User: The target is a LysM domain-containing protein from Gammaproteobacteria: MQNSNTSQQKISHIVKSGDTLWDIARKYKISTKQLAKWNGMAPGDMLHPGKTLVVWQESGVTSGVTKKLTYTVRNGDSLSLIASKFNVKVSDIGKWNSLNTKRYLQPGQKLKLYVDVTRLNASS

The starting binder is a nanobody: QVQLVESGGRLVQTGGSLRLSCAASGDTSSIASMGWFRQAPGKEREFVAAIRLNPSRTYYADSVAGRFTISRDNAKNTVALQMNSLKPEDTAIYYCAANVRLSGDYYRYYWGQGTQVTVSS

A model of the two together, with the target as the first chain:
């Protein structure tokens, strides 16, 4: 409940006309399923414009700069190694790159990553 | 692709009843929810009612709860909105909507063209 070092903040998001859970989840770089779960919903449920949704987001470090990177896969890389290296989720890498996560990465393959460059090293 | 066609909108008296229908066609196996929104002149489109298809669950805007009932026709991809105890403030164009899972975590709304409901005093 109160993990001051967990870097997690509660955000109240007001639904806009035409939004799906996916539209909102993408804004906060979370999955539709996760957003739905936090709000007692299923991922395919319809939203009321003006409804307030609860979003749990990583700490004020996430208020820093999110940068799009093109990462070139190296020999020995895996999706989970790359995800750990850039502090992103494997599922997000899959979404950003339209990947089937069952397939092996090939050296030289280019991946789009959306990385918070201020994460953990905000002083750097 | 999903296509939605509404029917049933007409002029009714205050206190009356009306049933709207919406038929879905095309790639309907990926529809996760269907529902109704409405838009009165000069107002933004607002939520009315929805039904999640699996597992089945219904949802209503507070303004219509207890008066409107959304239901699914098991015969196919049709939802109906039974509107009872109609009020002049229910006057609007009623739009059928479907929330369709396109791939993985990605969902998108598809919309019908709308059907006019007018409630006279």
């Amino acid at each position: 409940m109160q993990n001051s070092n967990t870097s997690q903040q509660k955000i109240s998001h007001i639904v806009k006309s035409g939004d799906t859970l996916w539209d909102i989840a993408r804004k906060y770089k979370i999955s539709t399923k996760q957003l739905a779960k936090w709000n007692g919903m299923a991922p395919g449920d319809m939203l009321h414009p003006g409804k307030t949704l609860v979003v749990w987001q990583e700490s004020g470090v996430t208020s820093g700069v999110t940068k799009k990177l093109t990462y070139t896969v190296r020999n020995g890389d895996s999706l989970s190694l790359i995800a750990s290296k850039f502090n992103v989720k494997v599922s997000d890498i899959g979404k950003w790159n339209s990947l089937n996560t069952k397939r092996y990465l090939q050296p030289g393959q280019k991946l789009k990553l959306y990385v918070d460059v201020t994460r953990l090293n905000a002083s750097s | 692709q999903v296509q939605l066609v509404e029917s049933g909108g007409r002029l009714v008296q205050t206190g009356g009843s009306l049933r709207l229908s919406c038929a879905a066609s095309g790639d309907t196996s990926s529809i996760a929810s269907m529902g109704w929104f409405r838009q009165a002149p000069g107002k933004e489109r607002e939520f009315v009612a929805a039904i999640r298809l699996n597992p089945s669950r219904t949802y209503y805007a507070d303004s219509v709860a207890g008066r409107f009932t959304i239901s699914r026709d098991n015969a196919k991809n049709t939802v109906a909105l039974q509107m009872n105890s109609l009020k002049p403030e229910d006057t609007a164009i009623y739009y059928c909507a479907a929330n369709v899972r396109l791939s993985g975590d990605y969902y998108r709304y598809y919309w019908g063209q709308g059907t006019q409901v007018t409630v006279s005093s």

Where do they meet?

Advisor: Mainly on the target's loops, at Gly18 to Thr20, Ser31 and Ala42 to His48, and at helical Trp22, Thr32 and Lys33. Numbering is sequential along each chain, not an antibody scheme. Every structure and binding outcome here is computed, not measured. Each step is compared with the incumbent, the best design so far.

User: The first step is G104D. The binder's Gly104, in CDR3, has no steady target contact.

Advisor: Predicted binding is essentially unchanged, so the starting design stays. Asp104 finds no lasting partner either, which probably explains the tolerance, although the binder's Tyr109 loses touch with the target's Gly18.

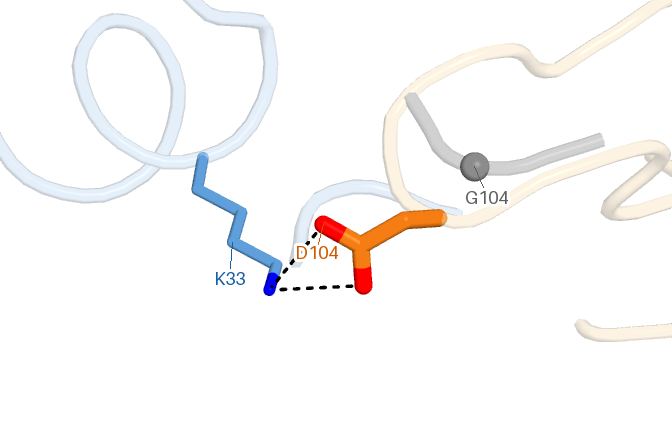
G104D near the target's Lys33, with the old side chain gray, the new one orange and target residues blue. Each close-up shows one of several predicted models, with close polar atoms joined by dashes; the text counts only contacts that most of the models share.

User: What about N99Q? Asn99 in CDR3 hydrogen-bonds to the backbone of the target's Gly44 and Asp45 and rests against Met46.

Advisor: Predicted affinity decreases, and the substitution is dropped. Gln99 touches Gly44 and Met46 but loses the hydrogen bonds, and the binder's Asp105 loosens its hold. An extra methylene likely carries the amide past its backbone partners.

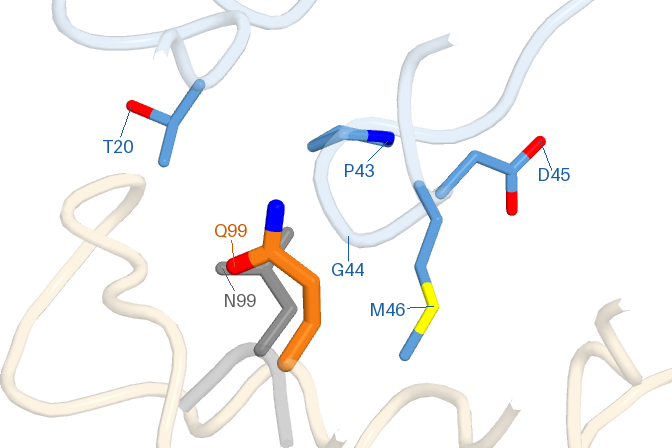
N99Q beside the target's Gly44, Asp45 and Met46.

User: Next is G35F/D105V. Gly35 in CDR1 grazes the target's Met46. Asp105 in CDR3 lies against Ser31 and Thr32, hydrogen-bonding to Thr32 and the Lys33 backbone.

Advisor: The pair is computed to be highly unfavorable, with no reliable placement on the target. Valine cannot make aspartate's side-chain hydrogen bonds, and phenylalanine may crowd Met46, but their effects cannot be separated.

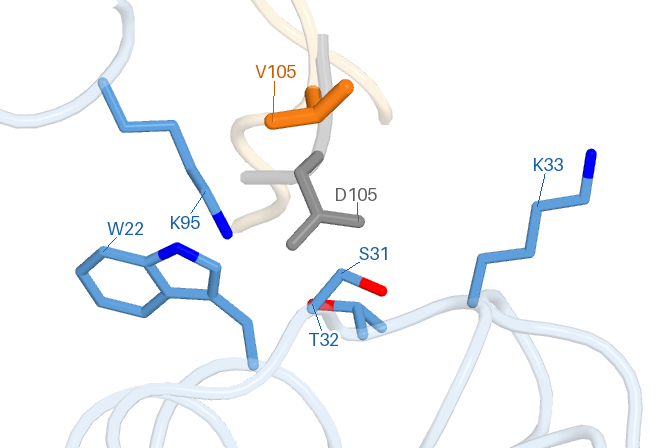
D105V, overlaid on the earlier pose, with the target's Ser31, Thr32 and Lys33.

User: And G35D alone, at that glycine bordering the target's Met46?

Advisor: Predicted binding is much weaker, and the pose is uncertain. Space here is probably tight, and burying a carboxylate beside a hydrophobic methionine would be costly.

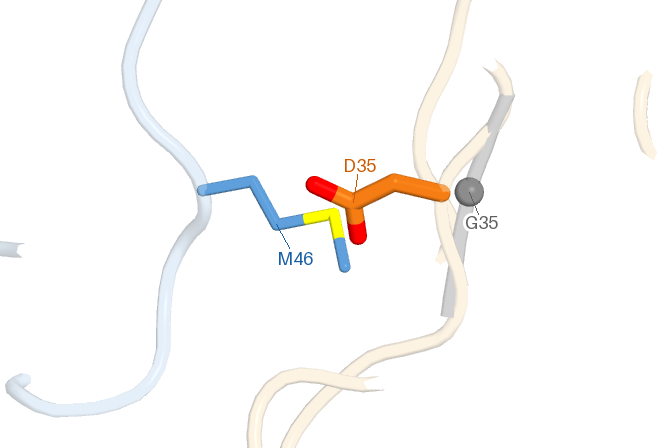
G35D, overlaid on the earlier pose, with the target's Met46.

User: What does D105T do to the aspartate that bonds with the target's Thr32 and Lys33?

Advisor: Predicted affinity falls sharply, and no dependable pose emerges. Backbone NH groups near the start of a helix welcome a negatively charged acceptor, a role that neutral, branched threonine presumably fills poorly.

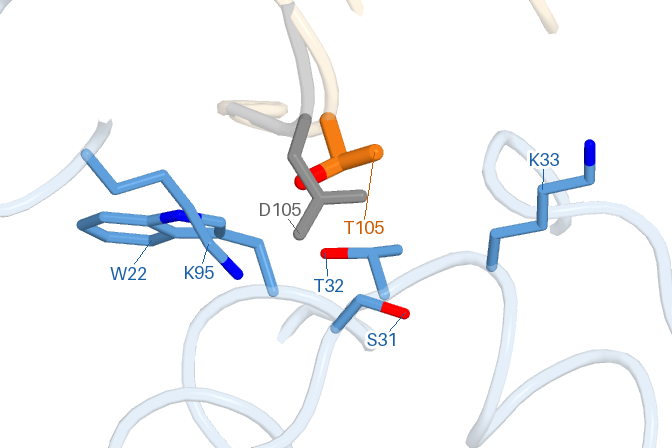
D105T, overlaid on the earlier pose, with the target's Ser31, Thr32 and Lys33.

User: Now D105T/Y106I, which also replaces the CDR3 tyrosine lying against the target's Trp22.

Advisor: This is computed to be very unfavorable too. Ile106 still meets Trp22, but Thr105 only brushes Trp22 and Thr32, without hydrogen bonds. D105T is damaging enough alone that isoleucine's effect stays unclear.

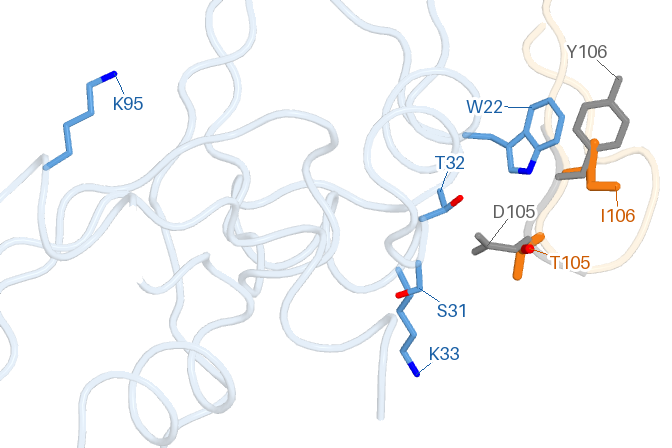
D105T/Y106I with the target's Trp22, Ser31 and Thr32.

User: How about S33T/Y106N? Ser33 in CDR1 hydrogen-bonds to the target's Gly44 backbone and touches Met46, while Tyr106 contacts Trp22.

Advisor: Predicted binding weakens greatly. Both new residues keep those contacts, though the binder's Asp105 slips off Ser31 and its Tyr107 off Thr32. CDR3 may sit less snugly, but neither substitution can be singled out.

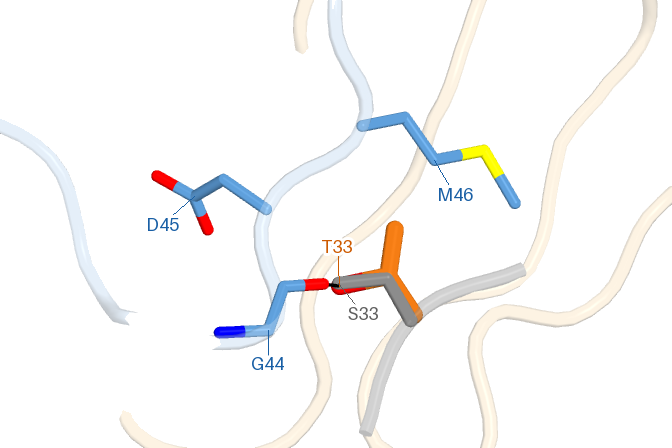
S33T beside the target's Gly44, Asp45 and Met46.

User: Then Y106N/Y107N. Tyr106 meets the target's Trp22, and Tyr107 covers Thr32, Pro43 and Gly44.

Advisor: There is a large decrease in predicted affinity, and no trustworthy pose. Two small amides probably cannot replace the packing surface of two rings. The starting design remains the incumbent.

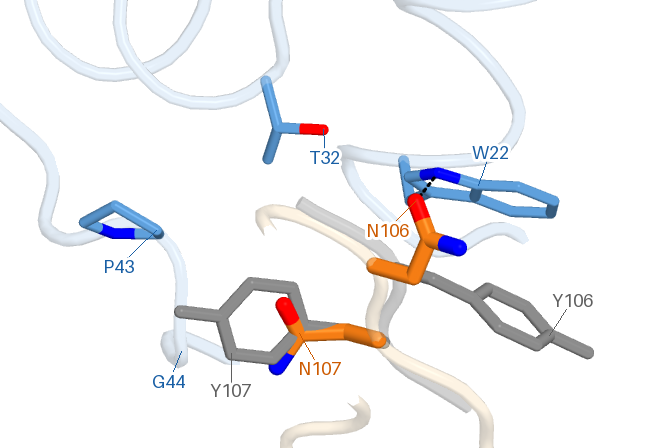
Y106N/Y107N with the target's Trp22, Thr32, Pro43 and Gly44.

User: What about R52L/S103G? Arg52 in CDR2 touches the target's Ala42 and forms a salt bridge with Asp45. Ser103 in CDR3 has no steady contact.

Advisor: Predicted binding is stronger, making this the incumbent. Leu52 rests on Ala42 and Gly44, while the binder's Arg57 takes over the salt bridge. The binder's Tyr59 gains a hydrogen bond to the Met46 backbone, and its Ala97 reaches Met46. Leucine may suit these small residues while leaving Asp45 to Arg57. Gly103 touches nothing steadily but could ease the loop's turn, so the credit belongs to the pair.

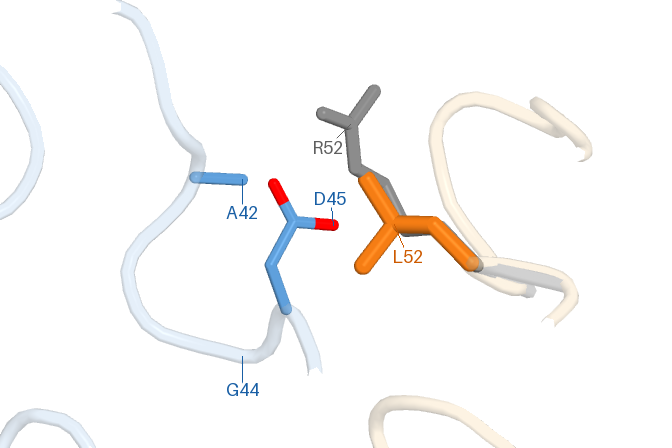
R52L with the target's Ala42, Gly44 and Asp45, the old binder overlaid on the new pose.

User: Next, G103D changes that new glycine, which has no regular target partner.

Advisor: Predicted affinity decreases, so glycine stays. Asp103 finds no partner, and the binder's Tyr109 loses its packing against the target's Asp19. The contacts explain little; loop shape may matter.

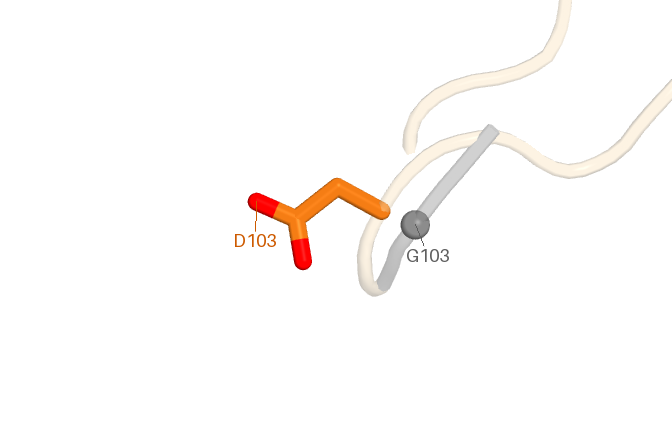
G103D, with no target residue close enough to be drawn.

User: And Y106R, replacing the tyrosine against the target's Trp22?

Advisor: It is computed to be favorable and joins the incumbent. Arg106 keeps the Trp22 contact, and the binder's Tyr107 now reaches Trp22 as well. A long, flat-tipped cation can lie along an indole ring, so a cation–π interaction is plausible.

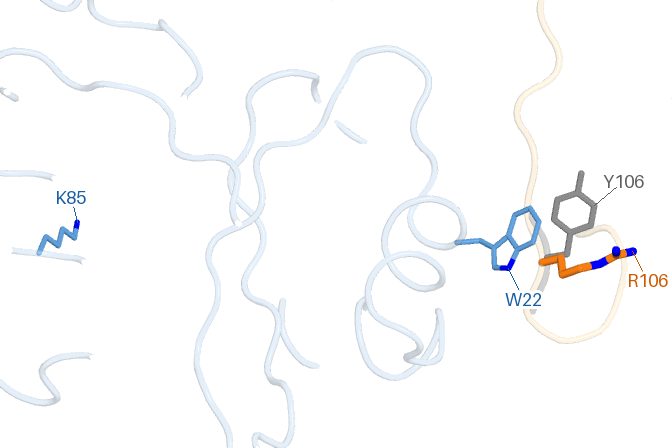
Y106R with the target's Trp22 and Lys85.

User: What happens with L52R/R108P? Leu52 lies on the target's Ala42 and Gly44, and Arg108 in CDR3 skims Thr20.

Advisor: Predicted binding is far weaker, with no convincing pose, and both are discarded. The starting design accommodates Arg52, which casts suspicion on proline distorting the backbone between the binder's Tyr107 and Tyr109, though proline is not tried alone.

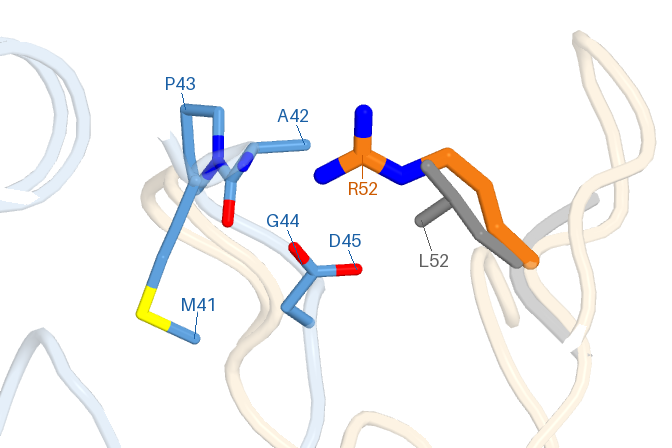
L52R, overlaid on the earlier pose, with the target's Ala42, Gly44 and Asp45.

User: Now N99H, at the asparagine bonded to the backbone of the target's Gly44 and Asp45.

Advisor: Predicted affinity drops steeply, and the binder's placement becomes doubtful. Histidine can hydrogen-bond, but like glutamine it is larger than asparagine. Together they suggest that this spot requires a short amide's exact geometry.

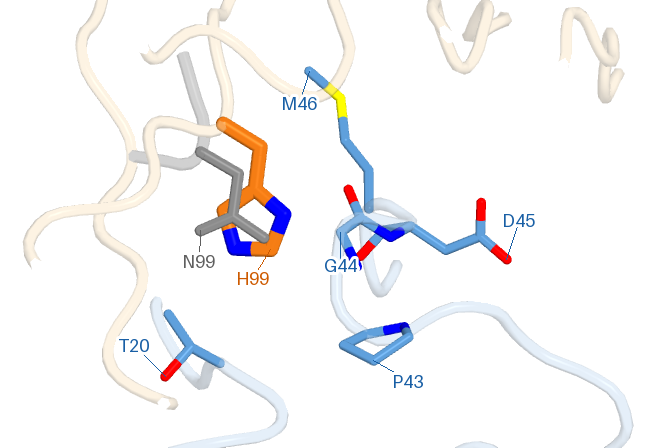
N99H beside the target's Gly44, Asp45 and Met46.

User: How does R106P fare, given that Arg106 lies on the target's Trp22?

Advisor: It is computed to be strongly unfavorable, so arginine stays. Pro106 still touches Trp22, but neighboring Asp105 loses its packing on the target's Ser31 and Thr32 and its backbone hydrogen bond to Thr32. Proline's constrained backbone likely pulls the aspartate out of position.

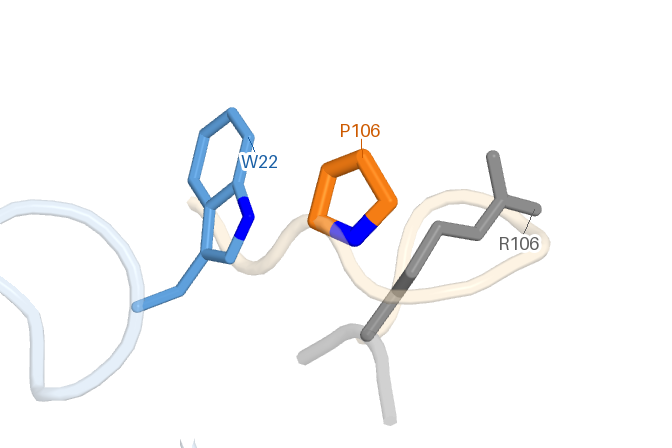
R106P with the target's Trp22.

User: Then A97F/R106L. Ala97, at the base of CDR3, contacts the target's Met46, and Arg106 contacts Trp22.

Advisor: Much weaker binding is predicted, without a credible pose, so neither is kept. Phenylalanine could overfill the space around Met46, and leucine offers Trp22 no charge. Either or both may be responsible.

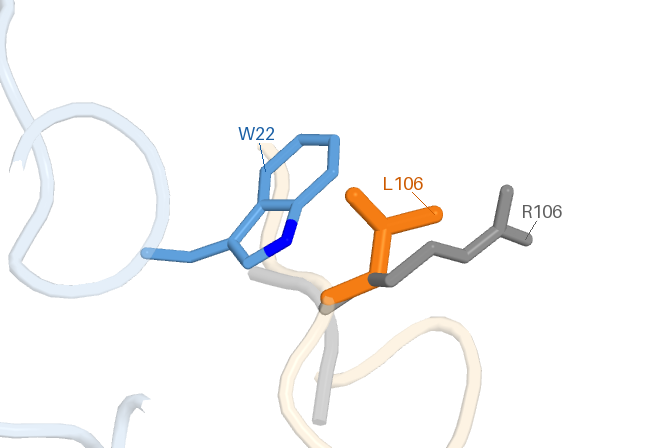
R106L, overlaid on the earlier pose, with the target's Trp22.

User: What about Y59D? Tyr59 in CDR2 leans on the target's Asp45 and hydrogen-bonds to it and to the Met46 backbone.

Advisor: Predicted affinity increases, and Asp59 enters the incumbent. It trades those contacts for a hydrogen bond to the target's His48. The binder's framework Phe37 now reaches Pro49, its Phe47 reaches Met46, and its Leu52 reaches Asp45. Removing the ring may let the target loop settle closer, while the carboxylate suits histidine.

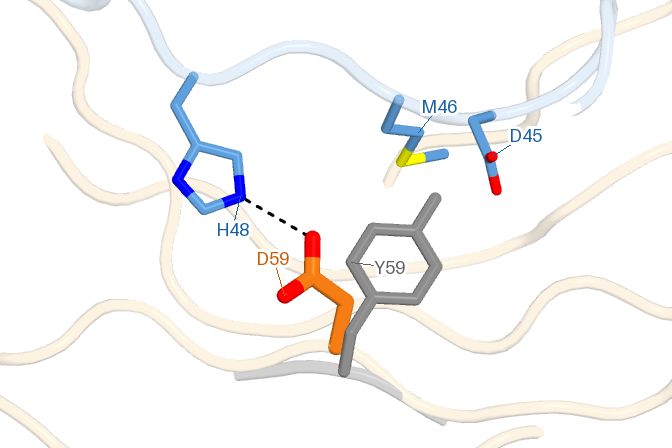
Y59D with the target's Asp45, Met46 and His48.

User: Next is Y107F. Tyr107 contacts the target's Trp22, Thr32, Pro43 and Gly44, and its backbone hydrogen-bonds to Thr20.

Advisor: Predicted binding holds about level, and tyrosine stays. Phe107 keeps Thr32, Pro43 and Gly44 but loses the Trp22 and Thr20 contacts. The ring seems to matter more than the hydroxyl.

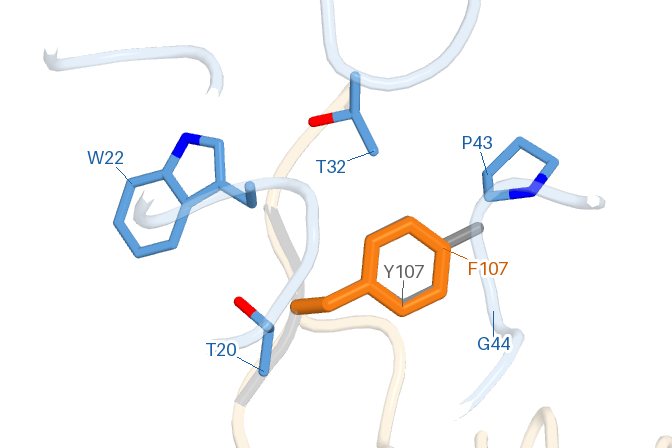
Y107F among the target's Thr20, Trp22, Thr32, Pro43 and Gly44.

User: And A32L/D105N? The binder's Ala32, in CDR1, just brushes the target's Gly44. Asp105 sits against Ser31 and hydrogen-bonds to Thr32.

Advisor: The combination is computed to be unfavorable and is dropped. Leu32 packs against Gly44, but Asn105 merely grazes Trp22 and Thr32, its hydrogen bonds gone. The binder's Leu52 also loses Ala42, and its Tyr107 loses Gly44. As with D105T, the missing carboxylate is a likely cause, although leucine may contribute.

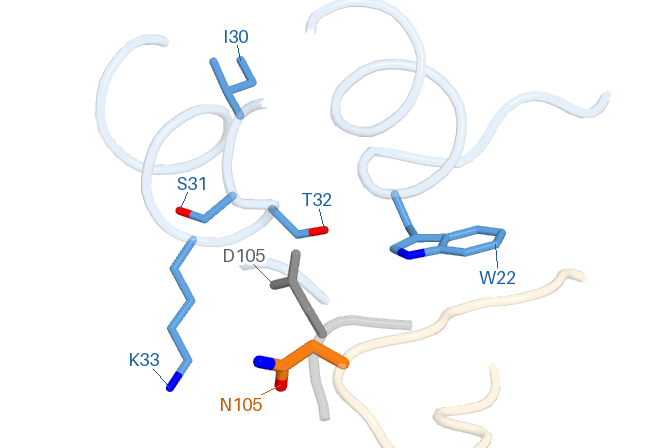
D105N with the target's Trp22, Ser31, Thr32 and Lys33.

User: Which design is best overall?

Advisor: The one carrying R52L/Y59D/S103G/Y106R, with a confidently modelled interface and far stronger predicted binding than the start: QVQLVESGGRLVQTGGSLRLSCAASGDTSSIASMGWFRQAPGKEREFVAAILLNPSRTDYADSVAGRFTISRDNAKNTVALQMNSLKPEDTAIYYCAANVRLGGDRYRYYWGQGTQVTVSS

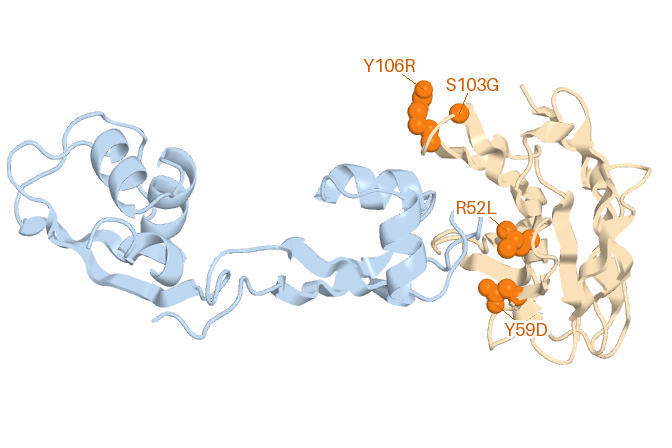
The final complex, with the target pale blue, the binder pale orange and side chains that differ from the start as orange spheres.

User: What does this target want from a binder?

Advisor: The predictions favor a close fit around the target's loop from Ala42 to Pro49. Its Met46 is surrounded by the binder's Phe37, Phe47, Ala50, Ala97, Asn99 and Tyr109, while Ser33 and the short amide of Asn99 hydrogen-bond to the loop's backbone. In CDR2, they favor hydrophobic Leu52, which arrives together with Gly103, positive Arg57 facing the target's Asp45, and short, acidic Asp59 facing His48.

In CDR3, they favor aspartate at 105 for the target's Thr32, arginine at 106 for Trp22, and an aromatic ring at 107 over Thr32, Pro43 and Gly44. The binder's Tyr109, never varied, bonds to the backbone of the target's Asp19 and Leu47.

They disfavor enlarging the binder's Asn99, giving up its Asp105, placing aspartate at 35 or 103, and putting proline at 106. Bulky rings at 35 or 97 and proline at 108 are also suspect, though each appears only alongside another substitution.